Side-chain requirements of a minibinder against archaeal phosphopantetheine adenylyltransferase

A protein surface that mixes charged and aliphatic side chains poses a difficult problem: a binder must cover the nonpolar groups while compensating any charges it removes from water. The largely helical site considered here, on an archaeal phosphopantetheine adenylyltransferase, is such a surface.

The target sequence is: MARFERVVVAGTFNCIHQGHLKLLRTALEAGEKVVLGLTSDGFARRIKGTAKPYAERKRELEVVIGDEMKRCEIVEIHDEIGIAGEEKELQAIVVSTETEPNARKVNGARKRKGLTALEVIVIPLVNDVEGRKLSCRRLAKKSGGA

The 69-residue minibinder starts as: SSFEEEAFEILKGFDPDRLMNFIFFRIEKVAELKKNGSDEETYRSAIQFLKRIITLLYKKEQEEKYEDN

A model of the two together, with the target as the first chain:
Amino acid sequence: MARFERVVVAGTFNCIHQGHLKLLRTALEAGEKVVLGLTSDGFARRIKGTAKPYAERKRELEVVIGDEMKRCEIVEIHDEIGIAGEEKELQAIVVSTETEPNARKVNGARKRKGLTALEVIVIPLVNDVEGRKLSCRRLAKKSGGA
Amino acid sequence: SSFEEEAFEILKGFDPDRLMNFIFFRIEKVAELKKNGSDEETYRSAIQFLKRIITLLYKKEQEEKYEDN
Repeated sequence: MARFERVVVAGTFNCIHQGHLKLLRTALEAGEKVVLGLTSDGFARRIKGTAKPYAERKRELEVVIGDEMKRCEIVEIHDEIGIAGEEKELQAIVVSTETEPNARKVNGARKRKGLTALEVIVIPLVNDVEGRKLSCRRLAKKSGGA
Repeated sequence: SSFEEEAFEILKGFDPDRLMNFIFFRIEKVAELKKNGSDEETYRSAIQFLKRIITLLYKKEQEEKYEDN
């Protein structure tokens, strides 16, 4: 039985790696329903520099989540707060150690709106073999395509 | 089946490490389905999809072994 009725997780999900999968699994285990805040193209470029089109990132998310999408809802977000600062029924937010400061911004915005603060579920940042952040460097190689 | 074919095309873009991590992610789902007593068709379908992903990983490992420079 899940701890919460509705949880939120957000990200760019530019190319899904094990860190993204842990966020998704944590959210899916914690909530009966999961709201997925997916960054708009404009927002994604502002924070990441480059990103695949929103539609492509959304489709990759849908594929990864699979049948569980029946209890998920993908919502486009344009800033760090997004839907997490607005939806009254949300109970918890899942973040990484890297994005944990965003949870404080979300809860600040909720307090200003008279909404209940979200419980913050923090997972560790997942790094590559040598402890560096996971990257999509080789996923952009065009010579090796399918 | 149409969904699975579209998913498979997307997964072809994953490198072996991402595919391996996705396989573990899907194994956890299969285990959950078994534990919760999900219907046999749902369980069997999940197993079949997992088998296809494992085959894809093997093919990608062979491709990267000869093309990775």

All structures and outcomes come from a model that predicts and assesses the interface, with nothing measured in a laboratory. Each round modifies, and is compared with, the best design so far, termed the parent sequence.

Should the binder carry N21E+F22Y, its predicted affinity rises. The starting design has no reliable placement, whereas this variant docks through its second helix. Binder E21 lies against target Q18 and hydrogen bonds to its backbone, while binder Y22 rests on target V64 and bonds to the backbone of V63 and V64. The added hydroxyl plausibly anchors the ring, although the two contributions cannot be separated. Both substitutions are kept.

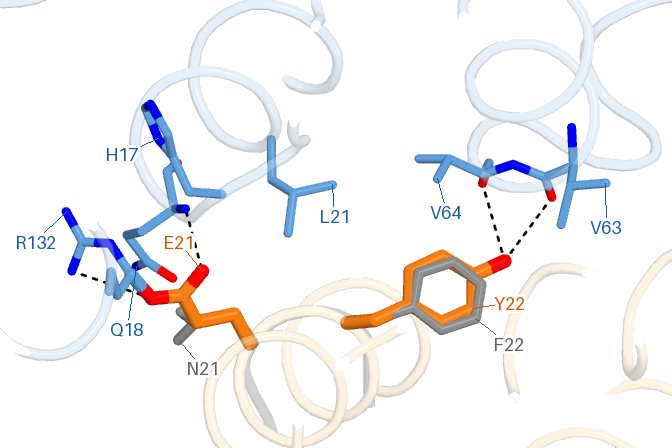
N21E+F22Y near target Q18, V63 and V64, with old side chains gray, new ones orange and target residues blue. Dashes in these pictures mark polar contacts in a single prediction; the discussion ignores those that don't recur across predictions.

My expectation for F14H+D17A is that it greatly weakens binding. In the parent sequence, loop residue F14 leans on target E60, while binder D17, in the second helix, has no consistent partner. The variant cannot be placed reliably. Losing the phenyl contact is a possible cause, but D17 could matter to the binder's own shape.

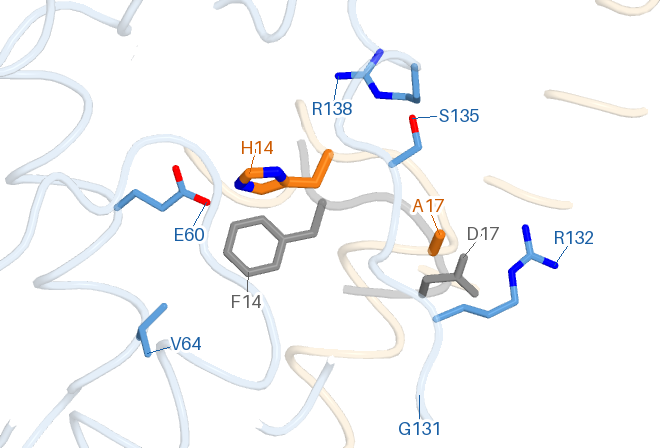
F14H+D17A near target E60, R132 and S135.

For F14I+Y22M, the predicted change in binding is a large decrease. No convincing complex remains. Methionine lacks the hydroxyl with which binder Y22 reaches the target backbone, and isoleucine offers target E60 a branched surface in place of a flat ring. Either difference could be responsible.

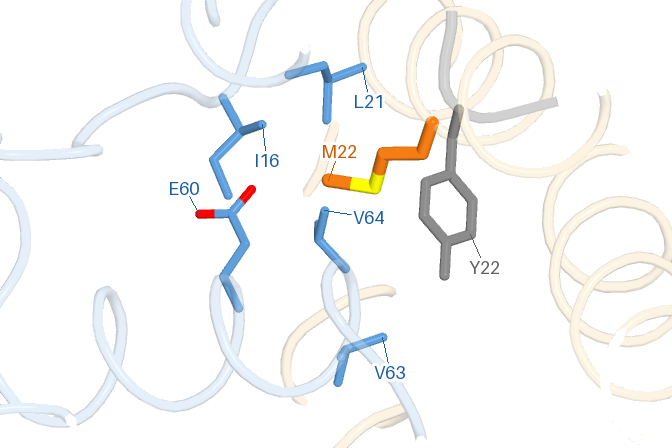
Y22M near target L21, V63 and V64.

The L11A+E28A variant is predicted to bind less tightly than the parent sequence. Binder L11, in the first helix, contacts target V63, and binder E28, in the second, forms a salt bridge with target R25. Alanine shortens one side chain and neutralizes the other, and the docking becomes uncertain, with neither substitution isolated as the cause.

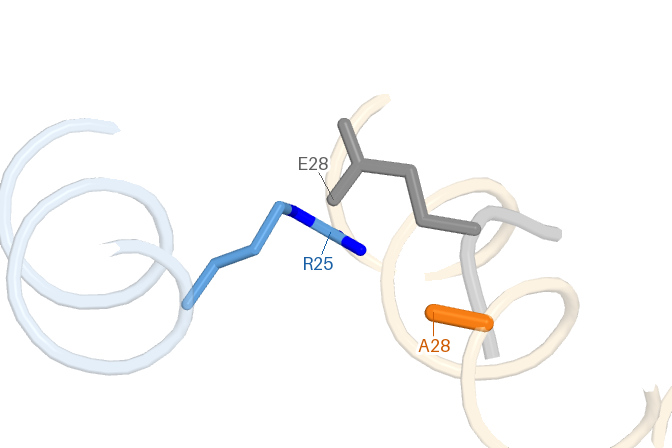
E28A beside target R25.

Once A7N+F25V is introduced, the modelled interaction weakens sharply. Binder A7, in the first helix, sits against target V63, while binder F25, in the second, spans target L21, R25 and V64. The variant has no dependable orientation. Asparagine may be too large or polar beside the target valine, and the β-branched valine at binder position 25 generally suits helices poorly.

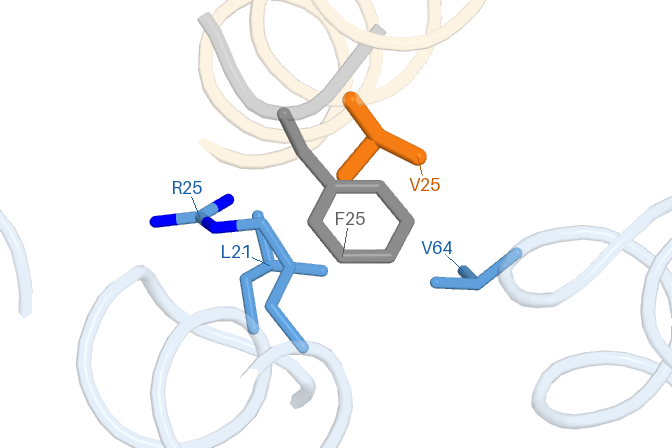
F25V among target L21, R25 and V64.

Variant E21R is classed as strongly affinity-lowering in the prediction. The hydrogen bond from binder E21 to the backbone of target Q18 gives way to an unresolved interface. A carboxylate can accept a bond from a backbone amide, whereas arginine is a longer, positive donor, so this position probably needs an acceptor or a negative charge.

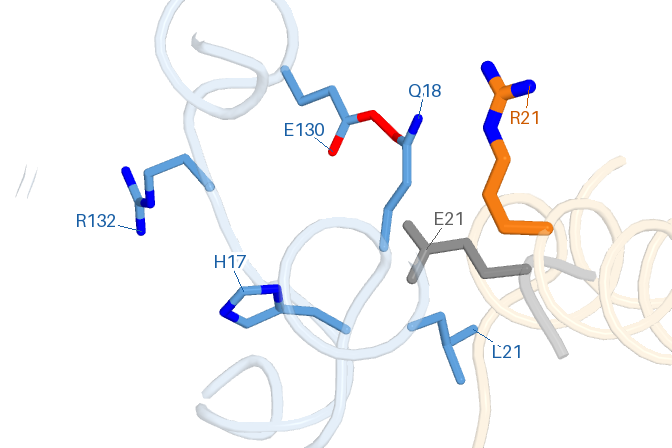
E21R near target H17, Q18 and R132.

If the binder carries L11F+E21R, its computed affinity falls steeply. Again no settled complex emerges. Enlarging binder L11, which touches target V63, does not rescue the charge reversal, and because E21R is damaging alone, little can be inferred about the phenylalanine.

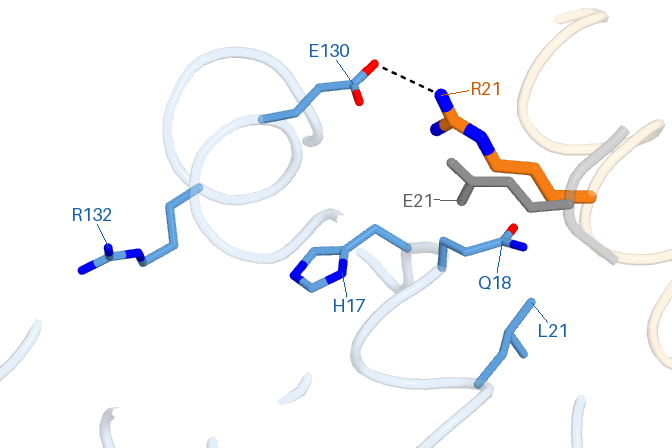
E21R, from L11F+E21R, near target Q18, L21 and R132.

I expect K29H to strengthen binding. Binder K29, in the second helix, forms a salt bridge with target E68. Histidine stays against that residue and hydrogen bonds to both target D67 and E68, while binder F3 gains contact with target V63. The compact ring may fit the acidic pair better than a flexible lysine does. K29H joins the parent sequence.

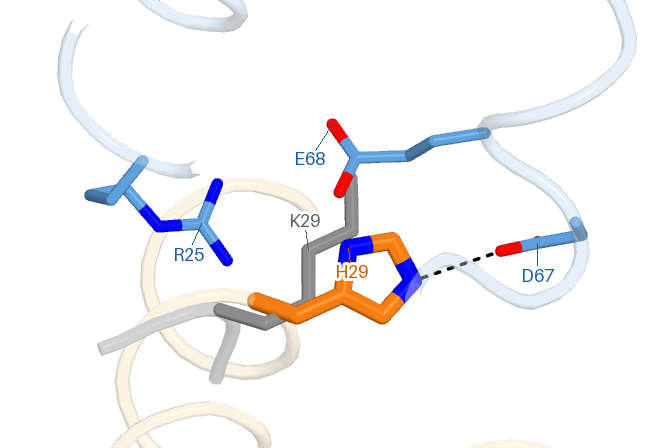
K29H beside target D67 and E68.

The computed effect of G13T+F25L is a large decrease in binding. Binder G13, in the first helix, only grazes target L139. Binder F25 lies across target L21, L24, R25 and V64, with a backbone hydrogen bond to R25. Leucine might cover this patch less well in the present arrangement, but the variant yields no trustworthy contacts to confirm that.

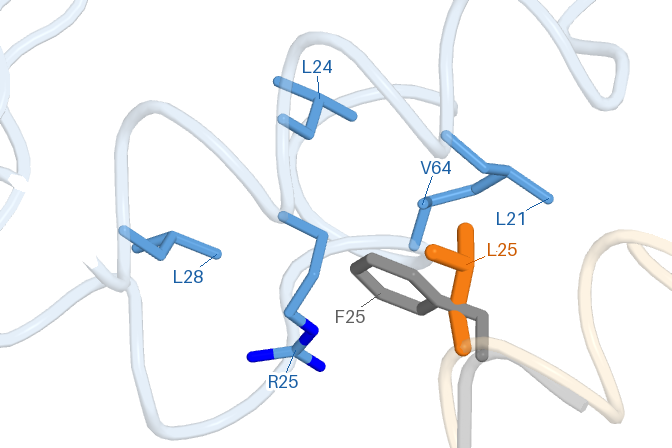
F25L, overlaid on the earlier design's pose, near target L21, L24, R25 and V64.

The G13T+E32Y variant is expected to bind more tightly than the parent sequence. Binder E32, in the second helix, sits close to the like charge of target E29. Tyrosine rests against that glutamate instead, presumably replacing repulsion with useful contact. Binder T13 finds no lasting partner, and binder F3 and R18 leave target V63 and C15, respectively. Both substitutions are retained, and the tolerance of T13 points to F25L as the likelier liability in the preceding round.

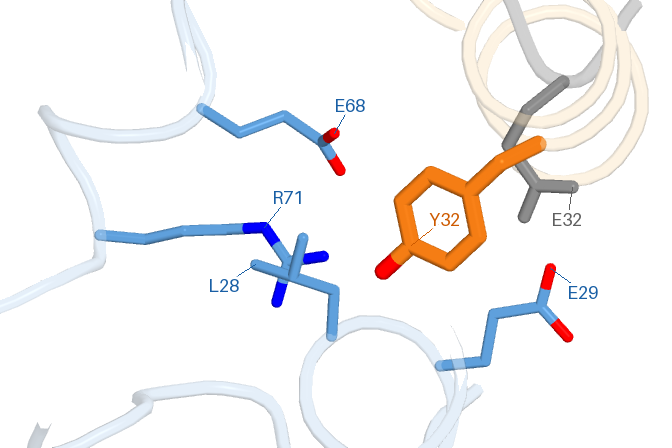
E32Y near target L28, E29 and R71.

With F25K in place, the predicted interaction becomes much weaker. The variant loses its defined position on the target. Lysine puts a positive charge where the ring met target L21, L24 and V64, and beside target R25, so both desolvation and repulsion probably count against it.

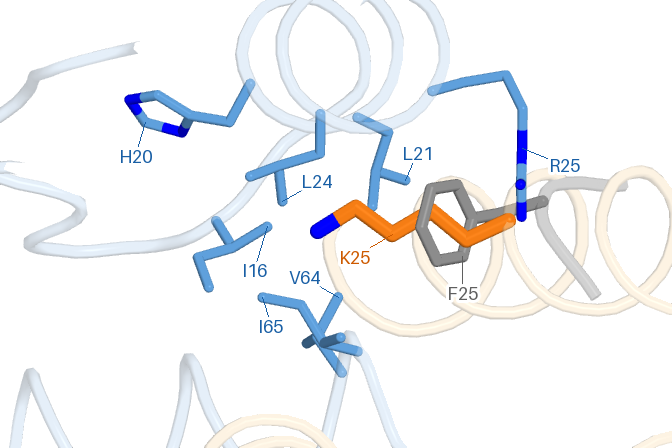
F25K, overlaid on the earlier design's pose, near target L21, L24, R25 and V64.

Variant D15S+H29D is computed to lower affinity substantially. In the binder loop, serine loses the hydrogen bond that D15 makes to target S135. Binder D29 abandons target D67 and E68 and meets target C15 in a different binding mode. Repulsion from the acidic pair is a reasonable explanation, though the loop substitution may contribute.

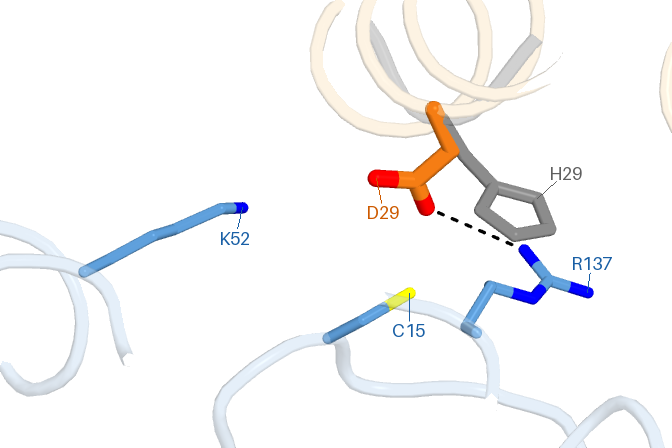
H29D, with the old binder overlaid on the new pose, near target C15, K52 and R137.

Should the binder carry R26K, its predicted affinity falls. Binder R26, in the second helix, forms a salt bridge with target D67, whereas lysine merely brushes target V64 and I65. Binder H29 also loses its bond to target D67, and binder I10 leaves target R59, although binder F25 gains target L28. Since charge is conserved, the reach and bonding geometry of arginine appear to matter.

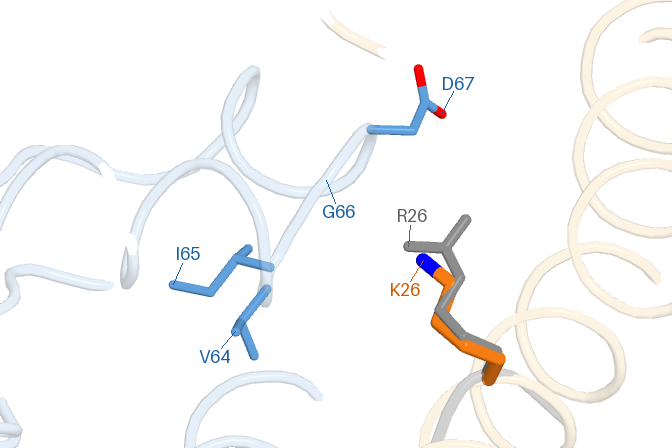
R26K near target V64, I65 and D67.

My prediction is that F25L+R26A weakens binding severely. The pair removes both the aromatic ring over target L21, L24 and V64 and the salt bridge to target D67, and no credible docking survives. The result agrees with a need for binder R26 without isolating it.

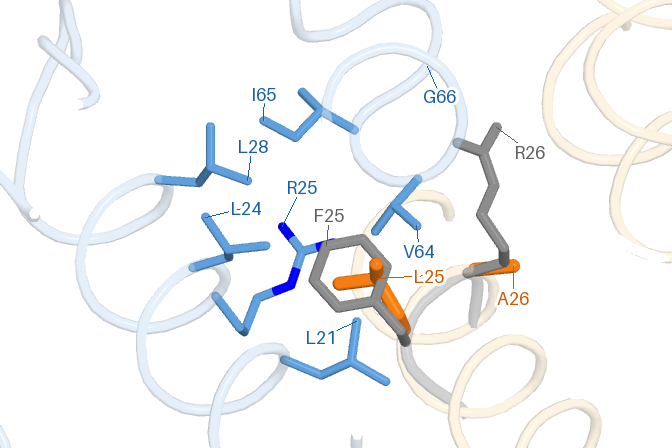
F25L+R26A, overlaid on the earlier design's pose, near target L21, R25, V64 and I65.

For R18L+Y32V, the modelled change in binding is a decrease. Binder R18, in the second helix, bonds to the backbone of target I16, pairs with target E60 and touches target S135. Leucine instead lies against target H17, Q18 and L21, while binder V32 loses the tyrosine's contact with target E29. The binder shifts, and its E21 exchanges polar bonds with target Q18 and R132 for contact with target L21 and K22. The new packing apparently does not repay these losses.

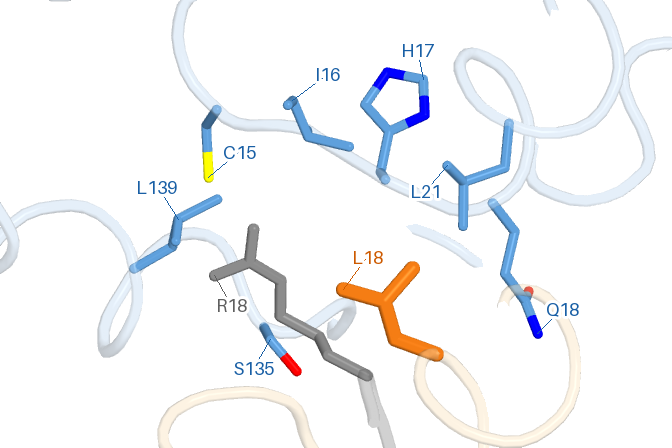
R18L near target I16, H17, Q18 and L21.

The F25L+E28S variant is predicted to bind far more tightly than the parent sequence. Binder S28 gives up the salt bridge to target R25 but still touches it, and adds a hydrogen bond to target E29. Binder L25 contacts only target R25. As the binder shifts, its E6, R18 and E21 gain contact with target V63, H17 and L21, respectively, while some contacts with target R59 and E60 lapse. Because F25L accompanies large losses in other rounds, the small, neutral serine may permit a seating that suits leucine, although the contacts alone do not explain so large a gain. Both substitutions are carried forward.

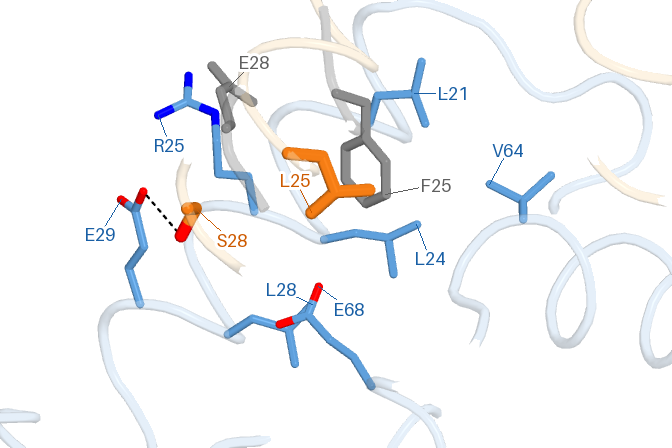
F25L+E28S near target L21, R25 and E29.

Once D15N+R26K is introduced, the computed interaction weakens greatly. Neither aspartate nor asparagine at binder position 15 engages the target consistently here. Binder K26 preserves the arginine's hydrogen bond to the backbone of target I65 but loses its salt bridge, now made with target E68, and the binder moves. Given its earlier effect alone, R26K is the likelier cause.

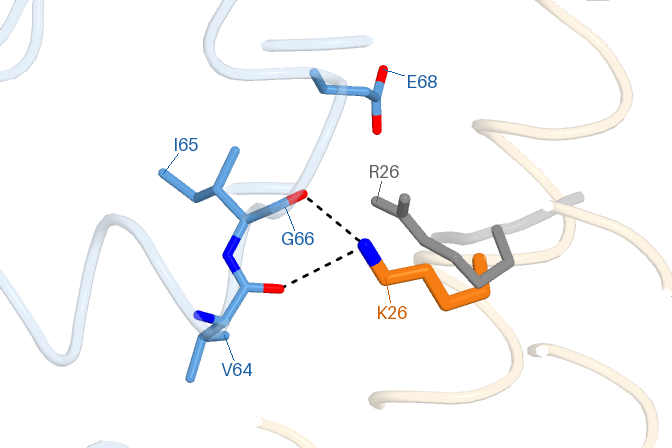
R26K near target I65, G66 and E68.

The best design is therefore the one produced by the F25L+E28S round. It carries G13T+N21E+F22Y+F25L+E28S+K29H+E32Y, has a confidently modelled interface, and is predicted to bind far better than the starting design.

Its sequence is: SSFEEEAFEILKTFDPDRLMEYIFLRISHVAYLKKNGSDEETYRSAIQFLKRIITLLYKKEQEEKYEDN

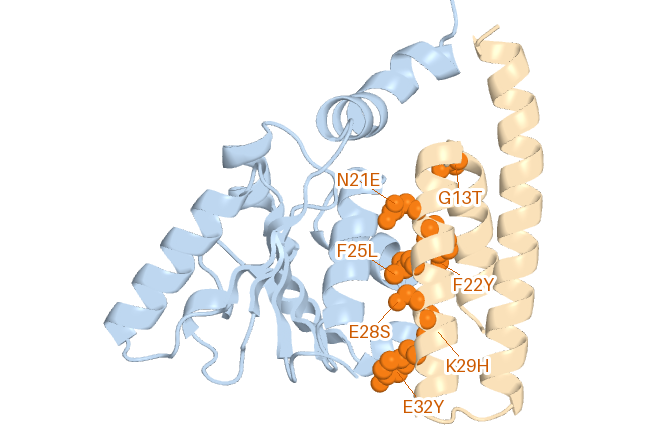
The final complex, with the target pale blue, the binder pale orange and side chains that differ from the start as orange spheres.

The predictions favor a binder whose first helix gathers F3, E6, A7 and I10 around target V63, with E6 also pairing with target R59, while the second helix supplies most of the polar bonds. Single substitutions support glutamate at binder position 21, which ends up beside target Q18 and paired with target R25, and arginine at 26 and histidine at 29, which face the acidic target D67 and E68. Combined substitutions suggest arginine at 18 and tyrosine at 22 for bonding to the target backbone, and neutral hydroxyl-bearing residues, serine at 28 and tyrosine at 32, opposite target E29 and E32. Binder position 25 is best kept hydrophobic, with leucine favored only alongside S28. The predictions disfavor positive charge at 21 or 25, acidic residues at 29 or 32, shortening binder R26 even to lysine and, less certainly, replacing binder F14.